Reading the interface of a minibinder for ribonuclease P protein

The starting design was a 91-residue helical minibinder, set against the ribonuclease P protein component from Myxococcota by its first two helices.

Target: MIEAPAIGSRQVRGGQRFARAFRLRRRADFLRVQGQGNRQHVRHFLVFIVRNPTSANLSAPRLGVTVTRKVGVAVVRNRIKRWVREAFRRCRTLVPPGIDMVWVAKRNAAETDYATIAKDMQRVCTQLQAPRGAHA

Starting binder: QEEEALRELIREYSEDFRIILDQFSGDEDEEDPNDLNIFIDIMRSKFSNAGLGSAFDEQKEAFEEDPGFENASSNAEKMEAFLRLFLEFGQ

Structure prediction before any mutation:
């Protein structure tokens, strides 16, 4: 019962829940992924990745993102979170099922932009596919 | 033997632990008293995965008795002190 969403500008936040199956929300999941996951550095983030082999239905990949106040004010931090989430959505089909990943912003993340995040996300997600390349 | 393996892993993860620590220091309602234990648990998991959980626990006990840790005025300062002591041990 909300006005039609404006293209690319803002989303109605009436429910405060955007219950997407693709988001890690629980503190325990963030802890597990950061503790158990393989780590990878990209320019502005530290990334942790866990494969969940016990998923009976091979669930869709899930993303968590944290951006500390040391990066900037809330407007800056929320914009970075939105960029990471959007980049993930665009790469989601590259990510194998059962993957949980957490992106933890470095202090230099205020310097980032969407293009940088998107390139890094695509690289990370591509590396998770079976490197089968035939010859390869 | 285990001590040298512990120091080497500390050096490998040193930047990572600083980045992990920073995530506890800025969100509006994230001044949770349990953040210290959560931070330490994440660190411990890295060492447990390498078979060094007991070595980590021994060193943790020593650091928790250090005056720099005990006398810190907040949980945020305790986390900073813990990481500092840990990284100095790894040098």
């Amino acid at each position: 019962m909300i006005e039609a969403p404006a293209i690319g500008s803002r989303q109605v936040r009436g429910g405060q829940r955007f219950a997407r199956a693709f988001r890690l929300r629980r503190r325990a999941d963030f802890l597990r992924v950061q503790g158990q996951g393989n780590r990878q550095h990209v320019r502005h983030f530290l990334v942790f990745i866990v494969r969940n082999p016990t998923s009976a239905n091979l669930s869709a990949p899930r993303l968590g993102v944290t951006v500390t106040r040391k990066v900037g004010v809330a407007v800056v931090r929320n914009r970075i979170k939105r960029w990471v989430r959007e980049a993930f959505r665009r790469c989601r089909t590259l990510v194998p099922p059962g993957i949980d990943m957490v992106w933890v912003a470095k202090r230099n993340a205020a310097e980032t932009d969407y293009a940088t995040i998107a390139k890094d996300m695509q690289r990370v997600c591509t590396q998770l596919q079976a490197p089968r390349g035939a010859h390869a | 033997q285990e001590e040298e393996a512990l120091r080497e892993l500390i050096r490998e993860y040193s930047e990572d632990f600083r980045i992990i620590l920073d995530q506890f220091s800025g969100d509006e309602d994230e001044e949770d008293p349990n953040d210290l234990n959560i931070f330490i648990d994440i660190m411990r998991s890295k060492f447990s995965n390498a078979g060094l959980g007991s070595a980590f626990d021994e060193q943790k006990e020593a650091f928790e008795e250090d005056p720099g840790f005990e006398n810190a005025s907040s949980n945020a300062e305790k986390m900073e002190a813990f990481l500092r002591l840990f990284l100095e041990f790894g040098q």

Helix 1 lay across the target's strands at R39, H41, L46, F48, T66 and V104, reaching T68, K70 and R107 at its far end. Helix 2 ran beside the target's helical residues R27, L31, Q34 and G35. All structures and binding effects here were computed rather than measured, so they may be mistaken. Each mutant was compared with the baseline, meaning the best design up to that point.

With K to R at position 46, in helix 2, predicted binding was improved. The lysine had hydrogen bonded to the target's backbone at Q34, G35 and G37 and rested on its F48. Arginine kept all of this and added packing against G35, so its broad, flat guanidinium group probably fitted the end of that target helix better. R46 joined the baseline.

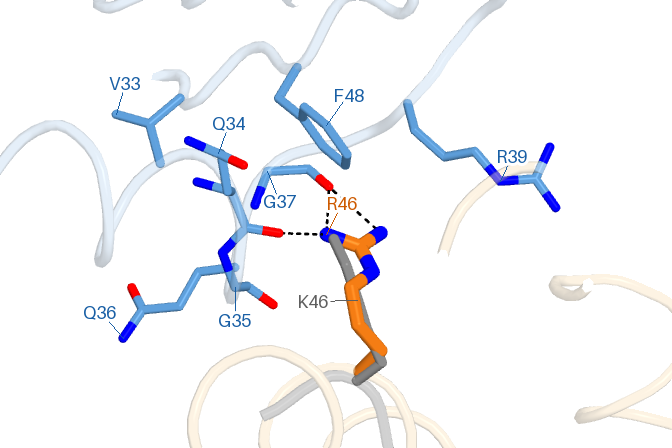
K to R at position 46 beside target Q34, G35, G37 and F48, with the old side chain gray, the new one orange and target residues blue. These views use one predicted model apiece and draw its polar contacts as dashes; a bond that most other predictions lack is treated as absent in the text.

The mutant with D to L at position 16, in helix 1, ranked far worse. The aspartate had formed a salt bridge with target R39 and a hydrogen bond with H41, while packing on R39 and L46. With leucine, the model could not place the binder reliably. Leucine is similar in size but can make neither polar interaction, which suggests that these helped anchor the helix. D16 stayed.

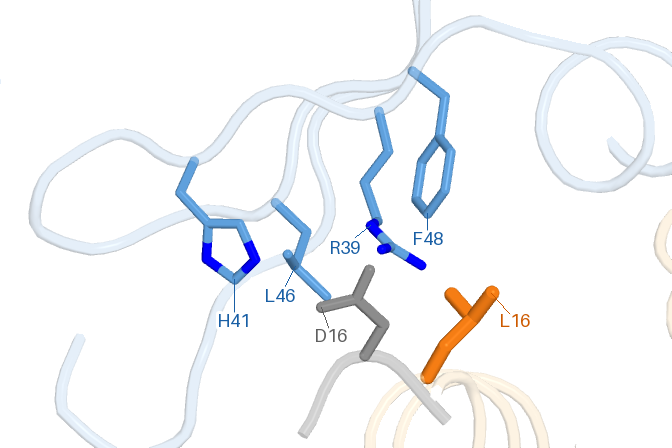
D to L at position 16, with target R39, H41, L46 and F48.

I to D at position 38, in helix 2, gave what was expected to be a stronger binder. Isoleucine had lain against target R27 and L31. Aspartate still touched L31 and now formed a salt bridge with R27, so the likely benefit was giving that arginine an opposite charge in place of a hydrocarbon neighbor. D38 was carried forward with R46.

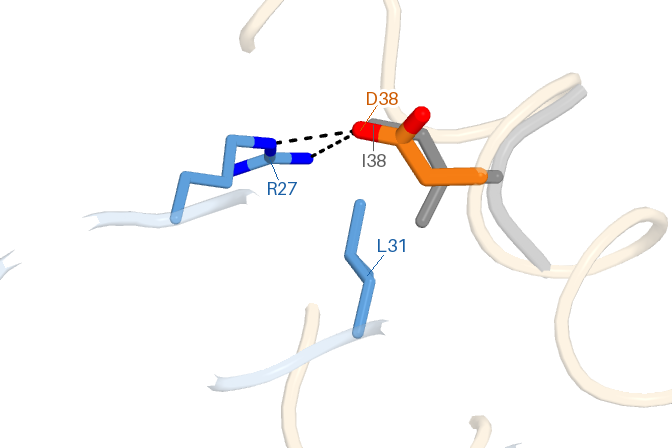
I to D at position 38, with target R27 and L31.

D to E at position 29, in the loop between the two helices, left predicted binding unchanged. The aspartate's salt bridge with target R69 disappeared, and the longer glutamate found no lasting partner. That bridge apparently contributed little, and the baseline kept D29.

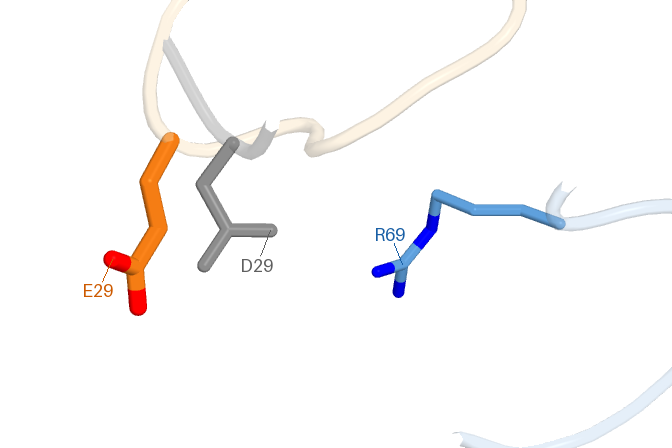
D to E at position 29, with target R69.

N to Q at position 49, in helix 2, ranked about level with the baseline. Glutamine preserved the asparagine's hydrogen bond to the backbone of target G35 and also packed on Q36, while binder S45 gained its own bond to the G35 backbone. The added contacts brought no clear benefit, and the replacement was not kept.

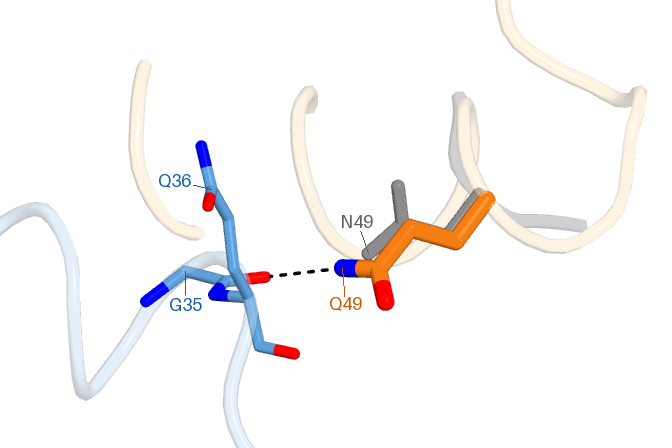
N to Q at position 49, with target G35 and Q36.

After S to G at position 45, also in helix 2, the binder was about as likely to bind, by the model. Serine had sat against target G35, which glycine only grazed. Elsewhere, binder R46 gained a backbone-to-backbone hydrogen bond with G35, binder N49 bonded to the backbone of target Q36, and binder E28 met target R69. These may have offset the lost packing, but S45 was retained.

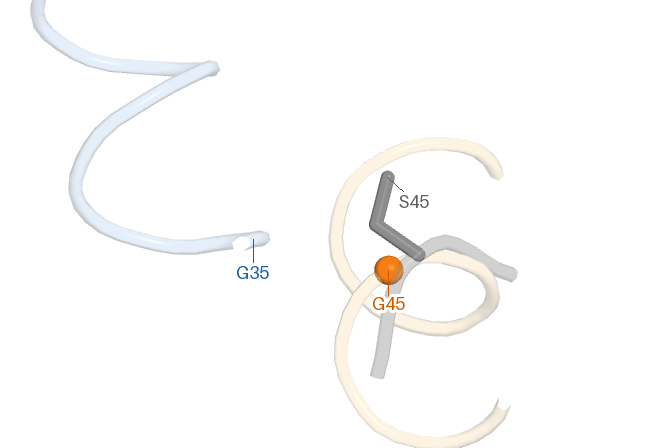
S to G at position 45, with target G35.

Y to R at position 13, in helix 1, made no real difference to the ranking. Like the tyrosine, arginine packed on target R39, but it brought a positive charge close to another, and binder E12 lost its salt bridge to R39. The contacts do not explain why this went unpenalized. Y13 remained.

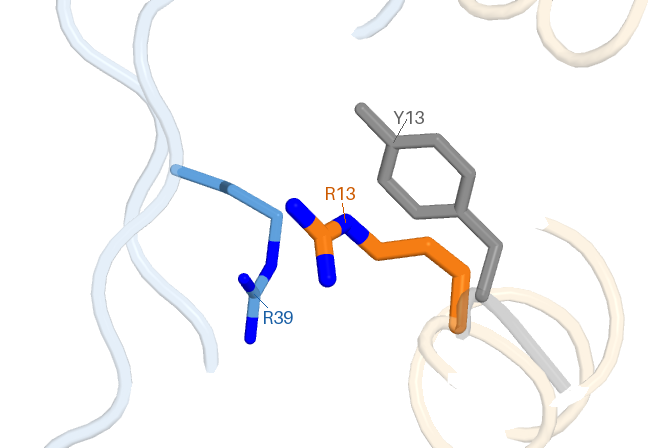
Y to R at position 13, with target R39.

Predicted binding held steady with E to A at position 88, in helix 5. Neither side chain made a sustained contact with the target, so removing the charge had no obvious way to affect the interface. The replacement was dropped.

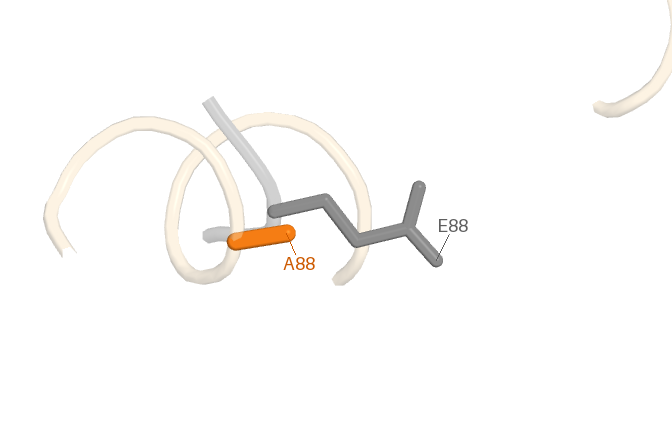
E to A at position 88, with no target residue near enough to draw.

E to Q at position 12, in helix 1, was neither superior nor inferior by the score. The glutamate's salt bridge with target R39 gave way to a glancing contact, while binder S25 gained a backbone hydrogen bond to target R69. Binder D16 was still available to pair with R39, which may be why this charge was dispensable. The baseline kept E12.

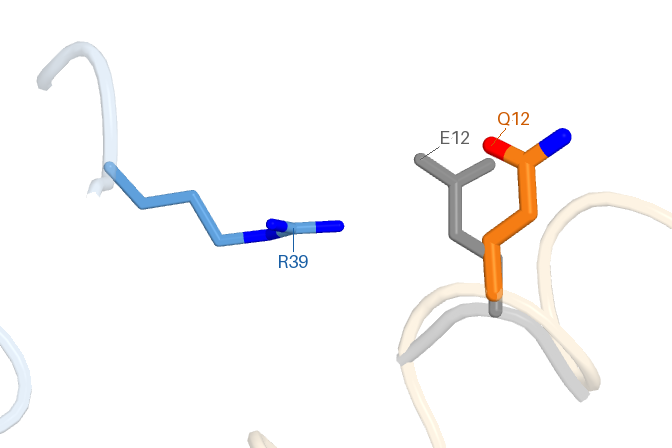
E to Q at position 12, with target R39.

Q to V at position 23, in helix 1, reduced predicted binding. Glutamine had hydrogen bonded to target Q34 and T66 and packed on T66 and V104. The short, nonpolar valine only packed on T66 and T68. Binder D22 also lost its packing on T68, and binder N49 its bond to target G35. New contacts from binder F24 to target L31 and binder E28 to target R77 did not compensate. The lost hydrogen bonds were a likely cause, and Q23 stayed.

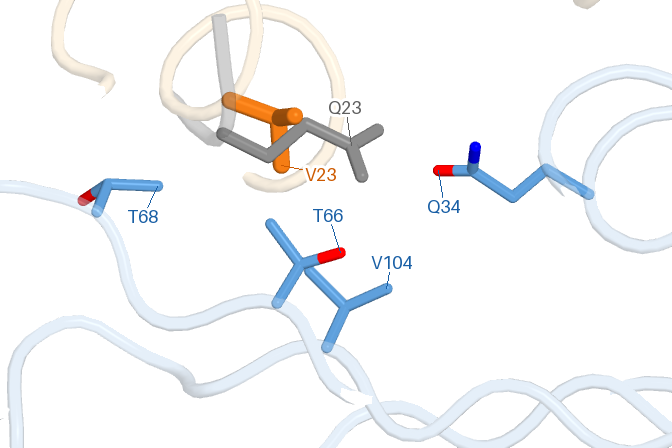
Q to V at position 23, with target Q34, T66, T68 and V104.

The mutant carrying D to Y at position 27, in the binder's loop, ranked much as the baseline did. Aspartate had only brushed target R69, and the aromatic ring settled on nothing. With little lost or gained, the replacement was not adopted.

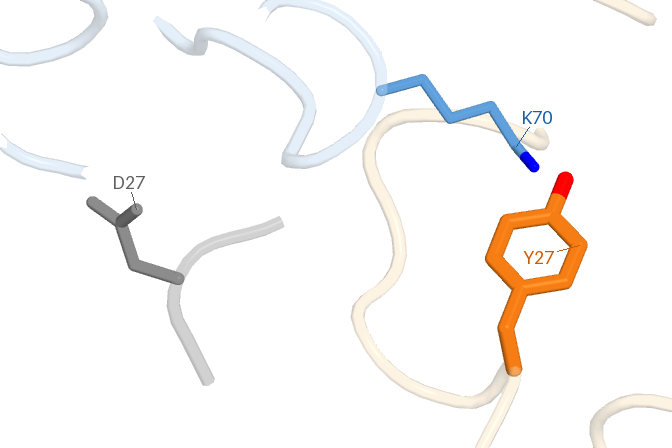
D to Y at position 27 near target K70, with the old binder overlaid on the new pose.

For E to D at position 15, in helix 1, predicted binding was unchanged. Glutamate had leaned on target H41, and the shorter aspartate no longer held that contact. This packing seemed to matter little, and E15 was left in place.

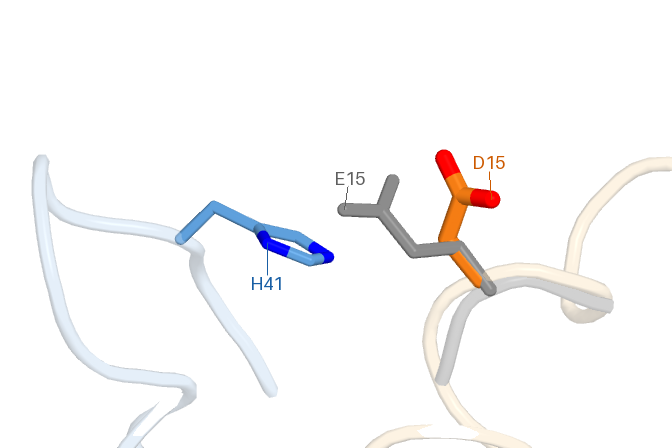
E to D at position 15, with target H41.

Q to Y at position 23 was expected to make a weaker binder. Tyrosine packed on target F30, Q34 and T66 but did not reproduce the glutamine's hydrogen bonds to Q34 and T66. Binder F24 gained packing on target L31, while binder D22 lost its packing on target K70 and binder N49 its bond to target G35. Since both a small and a large side chain fell short, the site probably favored the amide's hydrogen bonding over extra packing. Q23 was again retained.

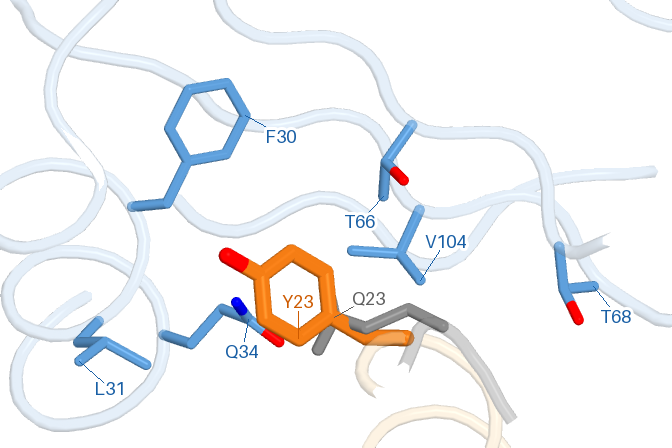
Q to Y at position 23, with target F30, L31, Q34, T66, T68 and V104.

Y to D at position 13 left the design no more or less likely to bind, by the model. Aspartate traded the ring's packing on target R39 for a salt bridge, but binder E12 lost its own bridge to that arginine. Aromatic, positive and negative side chains had all fared alike here, suggesting an undemanding position. The baseline kept tyrosine.

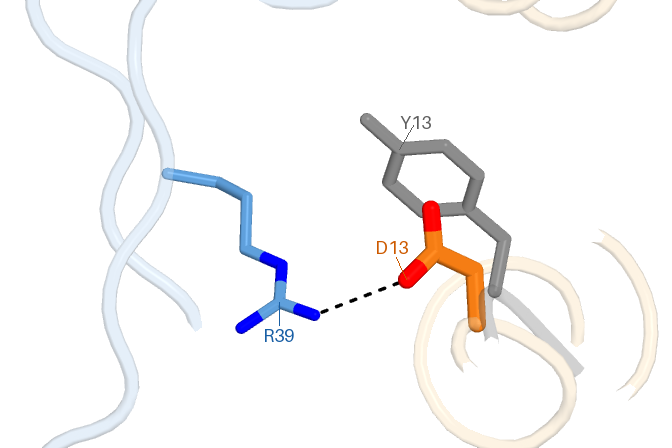
Y to D at position 13, with target R39.

D to T at position 27 did not appreciably move the ranking. Threonine skimmed target R69 just as aspartate had, so the negative charge seemed to be doing little there. The replacement was set aside.

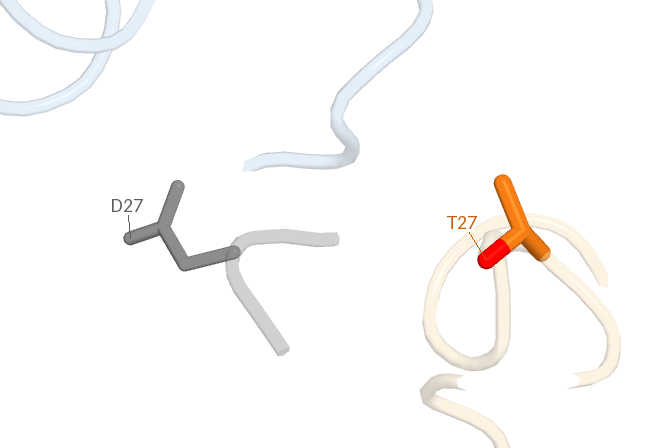
D to T at position 27, with the old binder overlaid on the new pose and no target residue close enough to show.

With S to T at position 25, in the same loop, predicted binding stayed about the same. Serine had been in faint contact with target T68, R69 and K70, whereas threonine hydrogen bonded to K70. A bond to a flexible lysine may gain little over the competing bonds to water. S25 remained.

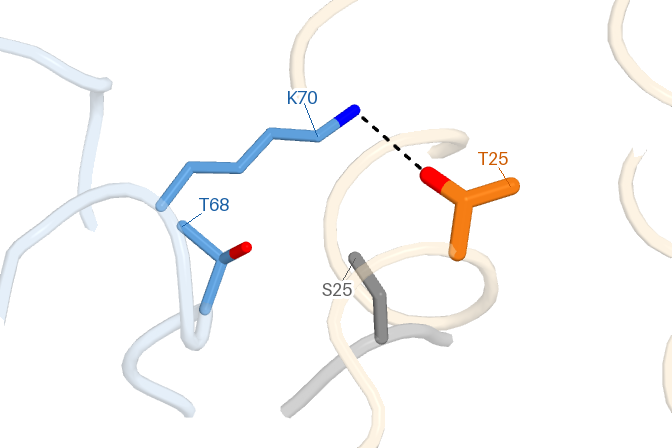
S to T at position 25, with target T68 and K70.

N to L at position 49 came out even by the score. Leucine gave up the hydrogen bond to the backbone of target G35 and packed on Q36 instead. That bond therefore looked optional, and its loss alone was unlikely to explain the results at binder position 23. N49 was kept.

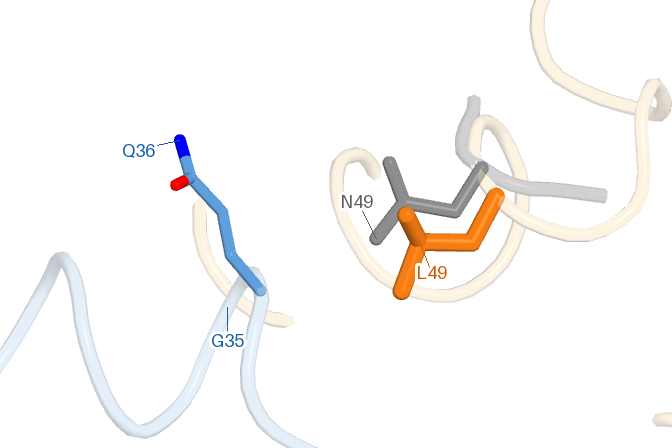
N to L at position 49, with target G35 and Q36.

D to F at position 27 yielded a binder expected to be about as strong as the baseline. The aspartate's slight contact with target R69 vanished, and phenylalanine, like tyrosine, found no stable place on the target. Binder D27 stayed.

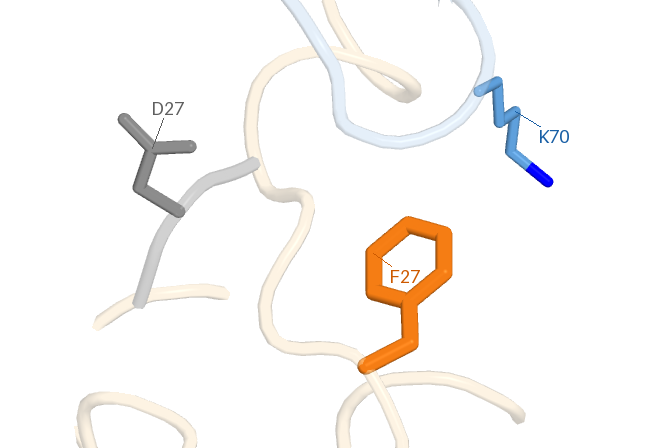
D to F at position 27 near target K70, with the old binder overlaid on the new pose.

R to Y at position 46 ranked worse. Tyrosine still hydrogen bonded to the backbone of target Q34, but lost the arginine's bonds to G35 and G37 and its packing on F48, lying against G35 and R39 instead. Binder E12 lost its salt bridge to R39, binder D16 its packing there, and binder N49 its bond to G35. A rigid ring with a lone hydroxyl probably could not serve this stretch of backbone as lysine and arginine had. R46 was retained.

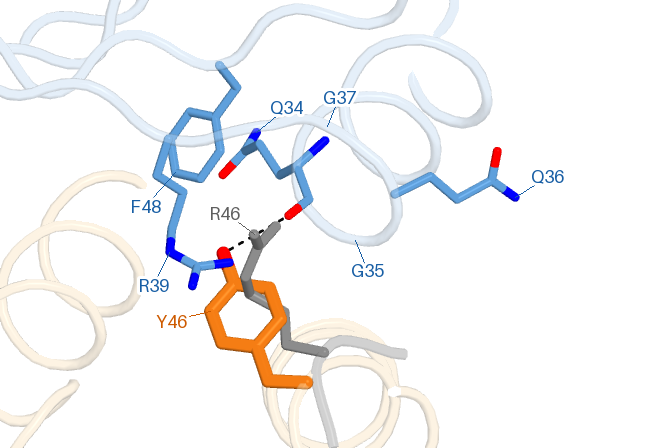
R to Y at position 46, with target Q34, G35, G37, R39 and F48.

The best design overall combined K to R at position 46 with I to D at position 38. It ranked far better than the start, and its interface was predicted with confidence.

Final binder: QEEEALRELIREYSEDFRIILDQFSGDEDEEDPNDLNDFIDIMRSRFSNAGLGSAFDEQKEAFEEDPGFENASSNAEKMEAFLRLFLEFGQ

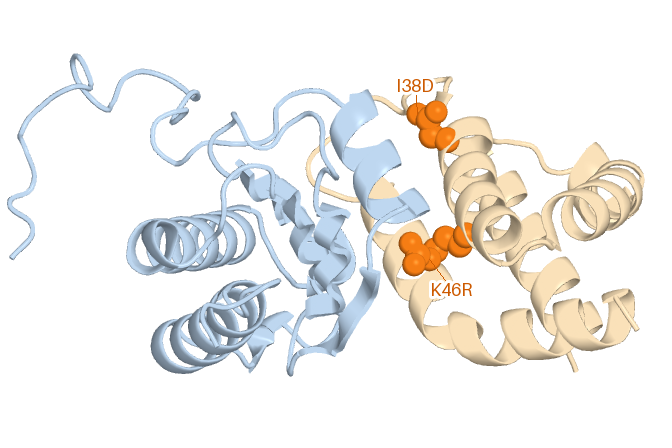
The whole final complex, with the target pale blue, the binder pale orange and side chains that differ from the start as orange spheres.

For this target, the predictions favored well-placed polar side chains. The binder did best with aspartate at 16 for target R39 and H41, glutamine at 23 for target Q34 and T66, and aspartate at 38 for target R27. Position 46 called for a long, positive hydrogen bond donor facing the target's backbone at Q34, G35 and G37, preferably arginine. Binder I19, I20 and I42 supplied hydrophobic packing, and binder D22, D32 and D35 added salt bridges, though none of these was varied.

The predictions argued against trading the polar groups at binder positions 16, 23 and 46 for hydrophobic or aromatic ones. Positions 12, 13, 15, 25, 27, 29, 45, 49 and 88 tolerated the replacements tried without benefiting from them, so an added salt bridge or hydrogen bond was not in itself enough to improve predicted binding.